Mutating a nanobody against 2-deoxy-D-gluconate 3-dehydrogenase

The surface covered by this nanobody was a strand near the N-terminus of a bacterial 2-deoxy-D-gluconate 3-dehydrogenase, together with the loops at either end of that strand and the face of a neighbouring helix. All structures and binding outcomes here were computed, and none was tested by experiment.

Target sequence: MAEFGHIDILVNNAGLIRREDALAFSEKDWDDVMNLNIKSVFFMSQAAAKHFIAQGSGGKIINIASMLSFQGGIRVPSYTASKSAVMGVTRLLANEWAKHNINVNAIAPGYMGDQQYPAAARRRAA

Starting nanobody: DVQLVESGGGLVQPGGSLRLSCAASESKVIFLVSAWYRQGPGEQRELVAVIIFSHLTEYADSVKGRFTISRDNAKNMVYLLMSNLRPEDTAVYYCNRGGYTPWGQGTQVTVSS

This is the structural model for those sequences.
Amino acid sequence: MAEFGHIDILVNNAGLIRREDALAFSEKDWDDVMNLNIKSVFFMSQAAAKHFIAQGSGGKIINIASMLSFQGGIRVPSYTASKSAVMGVTRLLANEWAKHNINVNAIAPGYMGDQQYPAAARRRAA
Amino acid sequence: DVQLVESGGGLVQPGGSLRLSCAASESKVIFLVSAWYRQGPGEQRELVAVIIFSHLTEYADSVKGRFTISRDNAKNMVYLLMSNLRPEDTAVYYCNRGGYTPWGQGTQVTVSS
């Protein structure tokens, strides 16, 4: 499904947050957050990588991390889980797609409070 | 950075339709999430519609069933089709990649008889 024109960079800027005490967190809110913040990230990355390979020019994938991936938080169990998973997927895909000249990196925004869609303005080398 | 330019606004009667367009200055950078926002007079900017990838959409309750967000990946364009417009839809409409791109000037939508 290569519907893109020529692309060089994918930014995975998902950041849906649902807030509730962990003891009362619903399965629906859990699934909604996981589907948007990690499942969509993986499959969009897959689609972009197939397109980069077909272009023959390599590419870059930038995933938006969260400080909660490393520090945890309160009342955001699914968001925290999803952003931790993004770090694991970032490392896996960086290793697996290096042979295709596809760079996969994560960046952490400077502020992580209530953001629904984390900023993509900064980059860090993985 | 990617700059976004909104267009397609205008003056329309209640019940009318408009299609807003969001163009990116850089076509080689694509984003997973795109969104439309609006800001009415004296109000805070509010989220109107979100599209994730090509098909996952969410809408503010006030516009469900009347507005449709879509994207054209080949052109790196995002659209908001607004139908059955009401006076309370009057606002400046902005597109953004979830707050990760600079805000543009927006496009004014005015619904008035």

Residues were numbered sequentially along each chain, without an antibody numbering scheme. In the starting model, the binder's CDR1 ran alongside the target strand, its backbone hydrogen-bonded to target D8, I9, V11 and N13. CDR2 met the helix at target L36 and M44, and CDR3 reached target N13, I64 and Y117. Every mutation was made in the binder, on the running best, which at first was the starting design.

The first mutant was L32Y+F53M. In CDR1, L32 had packed against target N12, S40, V41 and M44, while F53 in CDR2 had rested on M44. For this variant, the predicted affinity declined sharply. Y32 kept the backbone bonds and hydrogen-bonded to target S40, but traded N12 and V41 for A14 and L36. M53 touched target F4 and M44, and the binder shifted. The tyrosine may have been too bulky for the leucine's place, though the two mutations could not be judged separately.

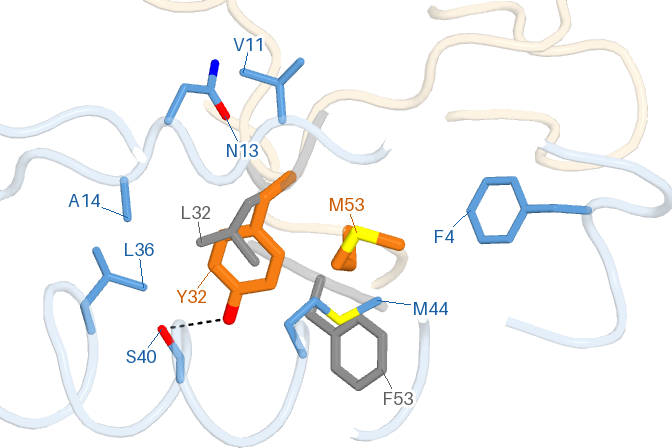
L32Y+F53M near target F4, L36, S40 and M44, with old side chains in gray, new ones in orange and target residues in blue. In every panel, a dashed line is a polar contact in that particular model; the description keeps to bonds found in a majority of the models.

I30E changed a CDR1 residue that had lain against target F4, I7 and L10 and paired its backbone with I9 and V11. The variant probably bound far worse, according to the prediction. No reliable placement on the target emerged. Burying a carboxylate among hydrophobic side chains is costly, which was the likely cause.

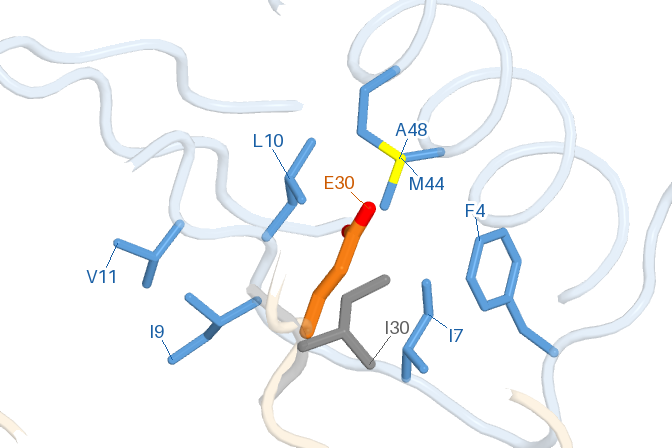
I30E laid onto the earlier pose, with target F4, I7 and L10.

L32G removed the side chain that had sat among target N12, S40, V41 and M44. The result: a far worse predicted binder. Glycine held the backbone bonds to target V11 and N13 but supplied no packing. The binder moved, its F53 reaching target S40 and its I30 losing target L10. An unfilled space and a more flexible backbone probably both contributed.

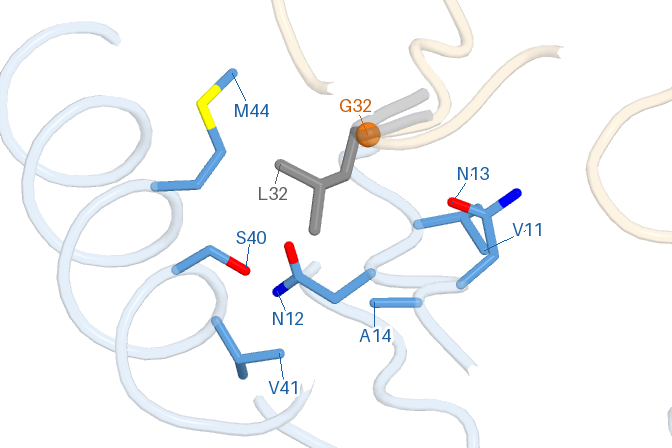
L32G with target N12, S40, V41 and M44.

V33I+G98L altered CDR1 and CDR3 together. V33 had packed on target N13 and A14, with a backbone bond to N13, and G98 had only grazed N13 and Y117. Next to the running best, this variant was predicted to bind better. I33 kept the valine's contacts and extended to target L36, while the L98 backbone hydrogen-bonded to target Q115. The added hydrophobic reach, the new bond or both could have helped. Both mutations were carried forward in the new running best.

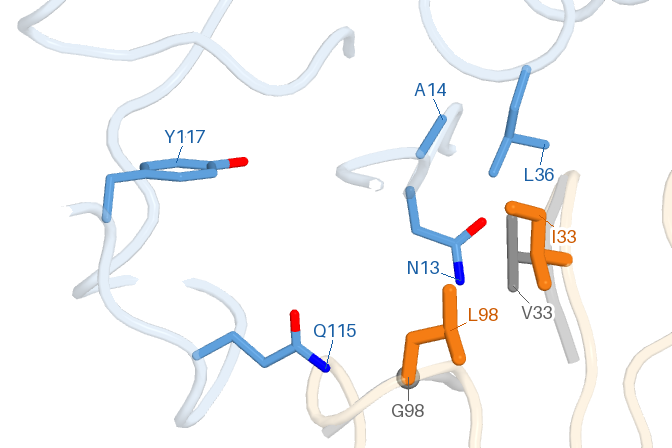
V33I+G98L with target N13, A14, L36, Q115 and Y117.

L32A shortened the leucine that had packed between the target's strand and helix, at N12, S40, V41 and M44. With L32A, the modelled binder gripped the target worse. As with glycine, the backbone bonds survived, the side-chain packing vanished, and binder F53 met target S40 in a shifted pose. A methyl group seemed too short to reach the helix.

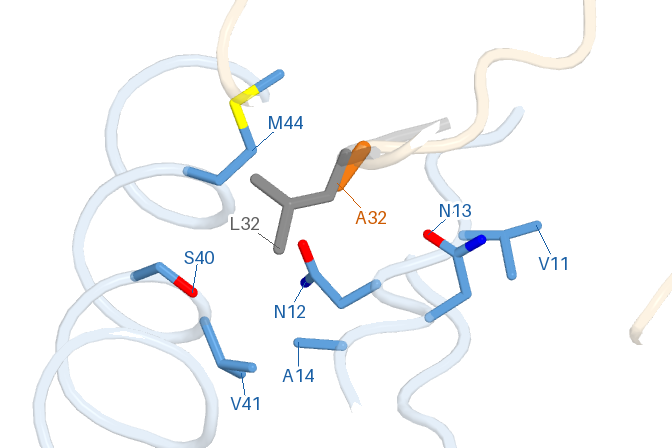
L32A with target N12, S40, V41 and M44.

Y100L replaced the CDR3 tyrosine, which in the running best lay against target N13, I64 and M112. The computed affinity fell steeply. L100 still touched N13 and I64 but lost M112. The pose changed too: binder V50 gained target Y117, while I30 lost target L10 and L32 lost target S40 and V41. The larger aromatic ring may have helped hold the whole nanobody in position.

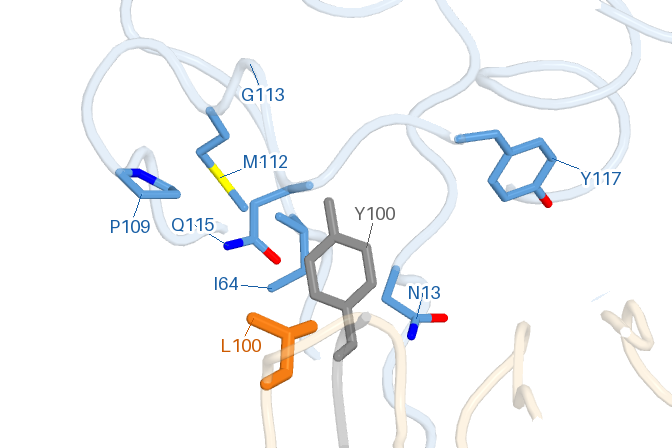
Y100L with target N13, I64 and M112.

V29I+F31L changed the residues on either side of binder I30. V29 had touched target I9, and F31 had covered target V11 and N13. The calculation suggested that this variant bound far worse. It had no dependable bound arrangement. Both replacements were hydrophobic, so the shape of the side chains apparently mattered along the strand, although either mutation could have been responsible.

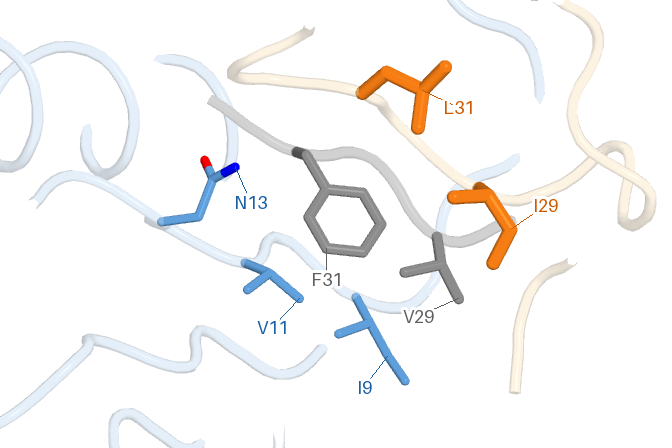
V29I+F31L laid onto the earlier pose, with target I9, V11 and N13.

I33Y put a phenol ring where isoleucine had packed on target N13, A14 and L36. The prediction: a worse binder. Y33 retained all those contacts and added a hydrogen bond to the backbone of target L36. The contacts alone did not explain the decline, though the ring may have fitted less comfortably than a compact branched side chain.

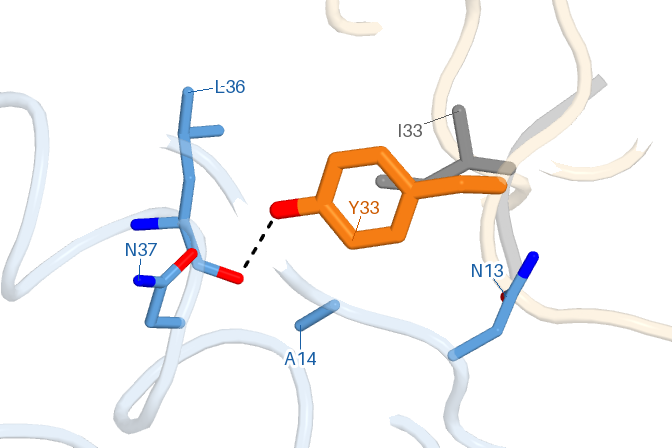
I33Y with target N13, A14 and L36.

I30Y+I33N replaced two CDR1 isoleucines, the first of which had touched target F4, I7 and L10, and the second N13, A14 and L36. Compared with the running best, the variant was expected to bind far worse. The model could not place it with confidence. Tyrosine may have crowded its hydrophobic site, and asparagine offered little nonpolar surface, but this mutant could not apportion the loss.

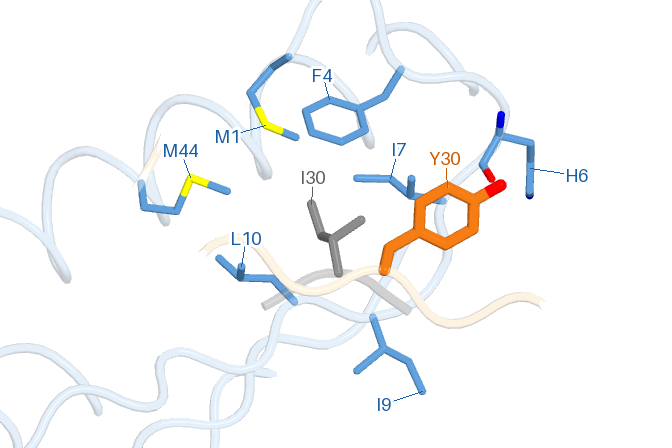
I30Y laid onto the earlier pose, with target F4, I7, L10 and M44.

I33S+L98A made two side chains smaller. I33 had packed on target N13, A14 and L36, and L98 had made the backbone bond to target Q115. With these mutations, the predicted grip on the target weakened. S33 formed extra hydrogen bonds to N13 but gave up the packing, and A98 lost Q115 and only brushed N13. The new polar contacts apparently did not make up for the combined losses.

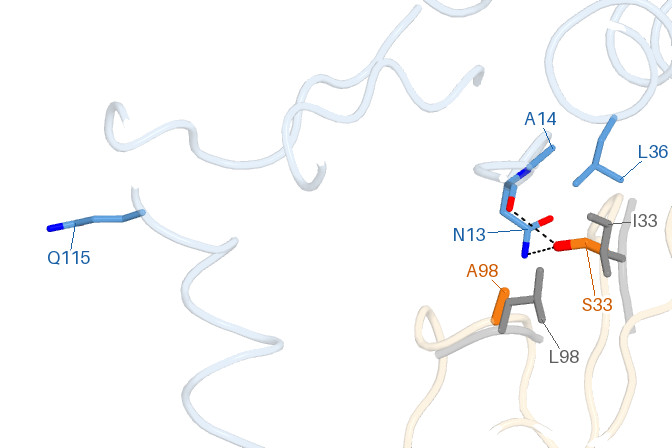
I33S+L98A with target N13, A14, L36 and Q115.

F31A+L32Y changed adjacent CDR1 residues. F31 had rested on target V11 and N13, and L32 had reached from the strand toward target M44. For this variant, the modelled affinity dropped greatly. No convincing complex was obtained. Stripping a ring from the strand while adding bulk beside the helix could have disturbed the pairing from both sides, though neither effect was isolated.

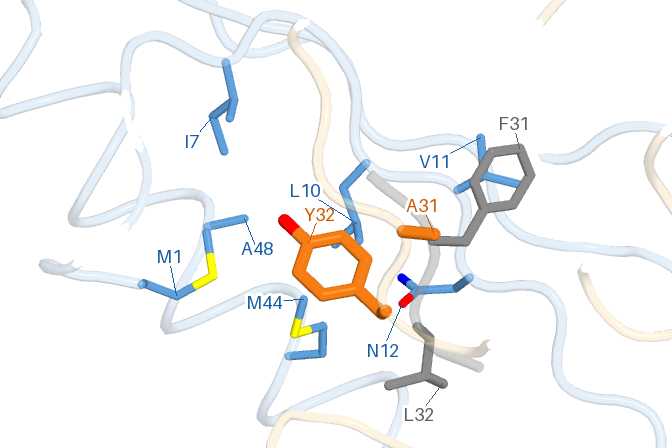
F31A+L32Y laid onto the earlier pose, with target L10, V11, N12 and M44.

I33F introduced a phenyl ring in place of the isoleucine against target N13, A14 and L36. In the prediction, this variant most likely bound far worse. It did not settle into a trustworthy pose. Both aromatic residues had now fallen short of isoleucine, suggesting a poor fit for rings. Tyrosine's hydrogen bond to the target L36 backbone may have softened its penalty.

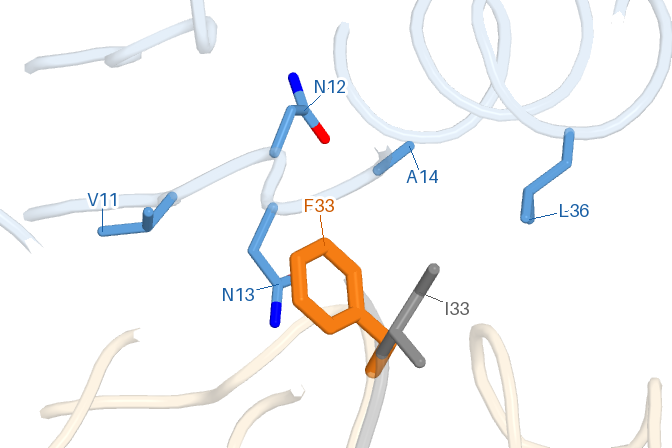
I33F laid onto the earlier pose, with target N13, A14 and L36.

R97L removed a positive charge at the base of CDR3, where R97 had engaged target N13 through a backbone hydrogen bond. The outcome: a much worse binder by prediction. L97 made the same bond, so the contacts gave no explanation. The arginine might have supported the nanobody's own loop structure.

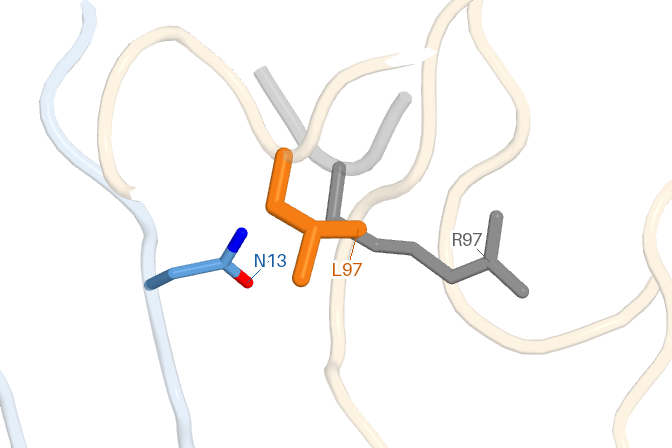
R97L with target N13.

V29L+F31D changed the valine on target I9 and the phenylalanine on target V11 and N13. Against the running best, the variant was computed to bind far worse. Its position on the target was left unresolved. Aspartate would have brought a charge next to nonpolar V11, and leucine lacks the beta branching that favors strands. Either could have weakened the pairing.

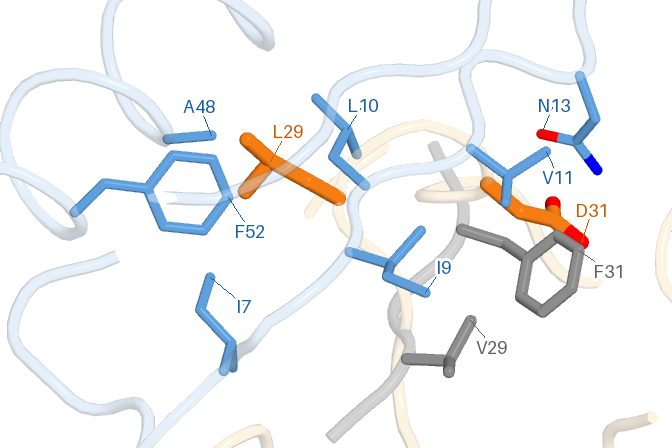
V29L+F31D laid onto the earlier pose, with target I9, V11 and N13.

L98I swapped one isomer for another at the CDR3 residue whose backbone had bonded to target Q115. With L98I, the binder was predicted to hold the target less well. I98 packed on target Y117, but the Q115 bond was gone. Branching closer to the backbone may have changed the loop geometry that this bond needed.

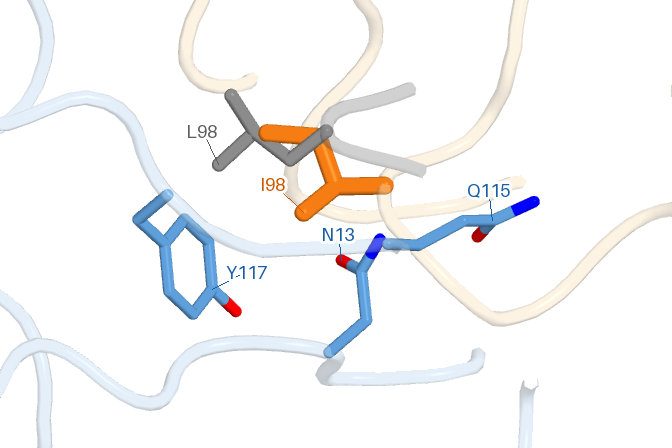
L98I with target N13, Q115 and Y117.

V29A trimmed the CDR1 valine that had packed on target I9. The expected affinity declined steeply. No credible pose was found, which showed that a change at this position alone could undo the modelled complex. Alanine offers less packing and favors strands less than valine does, and both probably mattered.

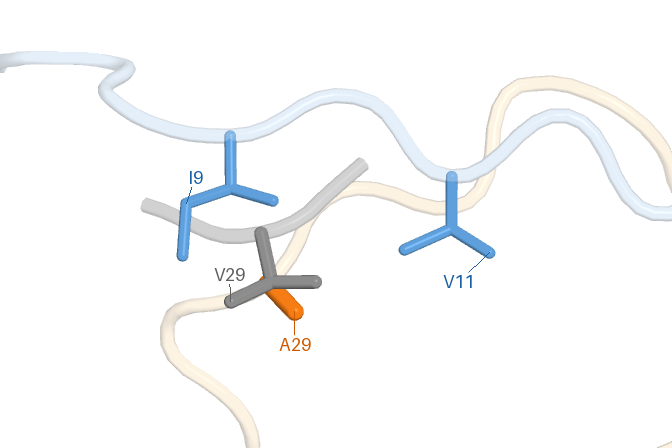
V29A laid onto the earlier pose, with target I9 and V11.

I33N, this time alone, put an amide where isoleucine had touched target N13, A14 and L36. The variant probably bound worse, going by the model. N33 added a hydrogen bond to the target N13 backbone but lost the packing, suggesting that nonpolar contact was worth more here. Because it still had a defined pose, the more severe result for I30Y+I33N likely owed much to I30Y.

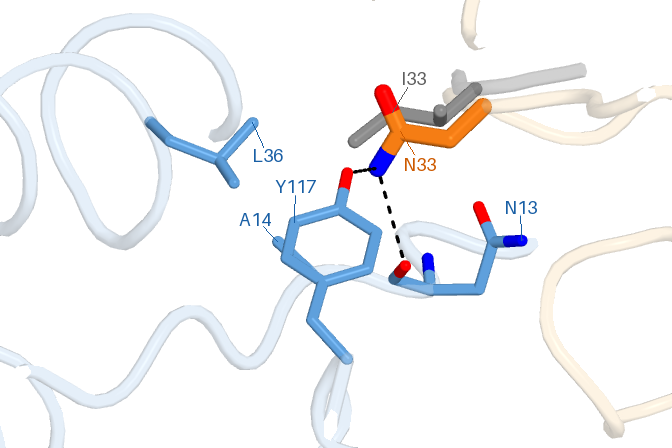
I33N with target N13, A14 and L36.

I52L+L98A combined a change in CDR2, where I52 had packed on target L36, with one at the CDR3 residue bonded to target Q115. The computed result: a worse binder. L52 still touched L36, but the pose shifted, and A98 again lost Q115 and hardly reached target N13. The missing bond was a plausible cause, as with L98I, though I52L was never tested alone.

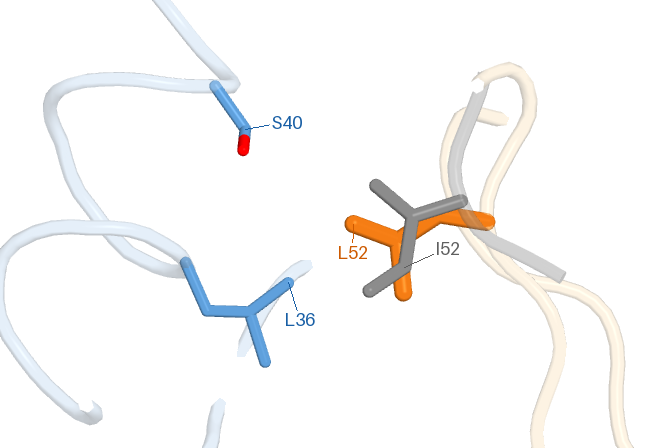
I52L with target L36 and S40.

I52P placed a proline at the CDR2 position that had leaned on target L36. Next to the running best, this variant was predicted to bind better. P52 kept the L36 contact, and binder L32 actually lost its packing on target S40 and V41, so the contacts did not account for the gain. Proline may have stiffened CDR2 in a suitable shape. This mutant became the running best.

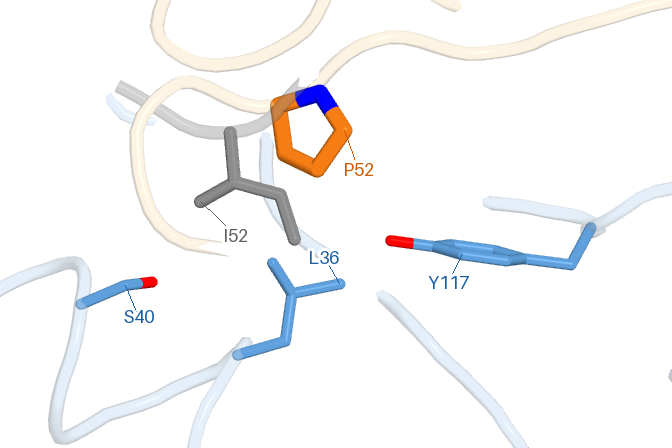
I52P with target L36, S40 and Y117.

The best design overall was V33I+I52P+G98L. It was predicted to bind far better than the starting nanobody, with moderate confidence in the modelled interface.

Final nanobody: DVQLVESGGGLVQPGGSLRLSCAASESKVIFLISAWYRQGPGEQRELVAVIPFSHLTEYADSVKGRFTISRDNAKNMVYLLMSNLRPEDTAVYYCNRLGYTPWGQGTQVTVSS

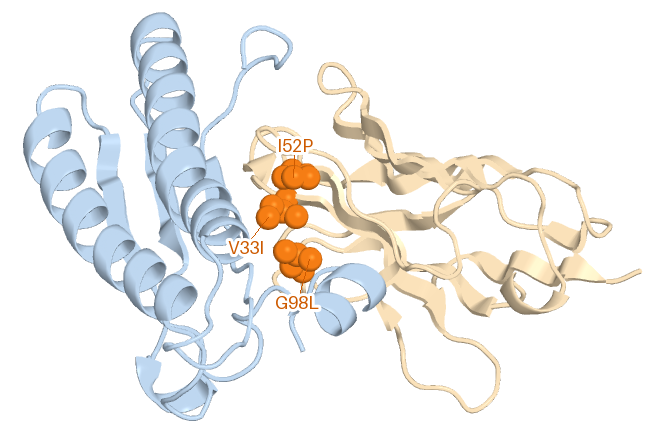
The whole final complex, with the target in pale blue, the binder in pale orange and side chains that differ from the start as orange spheres.

The predictions favored a binder whose CDR1 backbone, from residue 28 to 33, followed the target from D8 to N13 and carried closely fitting hydrophobic side chains. These were V29 on target I9, I30 among target F4, I7 and L10, F31 over target V11 and N13, and L32 against target N12 and M44. At binder position 33 they favored isoleucine, a compact nonpolar residue long enough to reach target L36. F31 was only changed in pairs, so its own share remained uncertain.

Around that core, the predictions favored proline at binder position 52 against target L36, an aromatic tyrosine at 100 against target N13 and I64, and keeping arginine at 97. Leucine was preferred at 98, although its bond to target Q115 was not evident in the final model. They disfavored charge among the hydrophobic strand contacts, smaller side chains at 29 or 32, and aromatic or polar replacements at 33. In these models, an extra hydrogen bond did not compensate for lost or ill-fitting hydrophobic packing.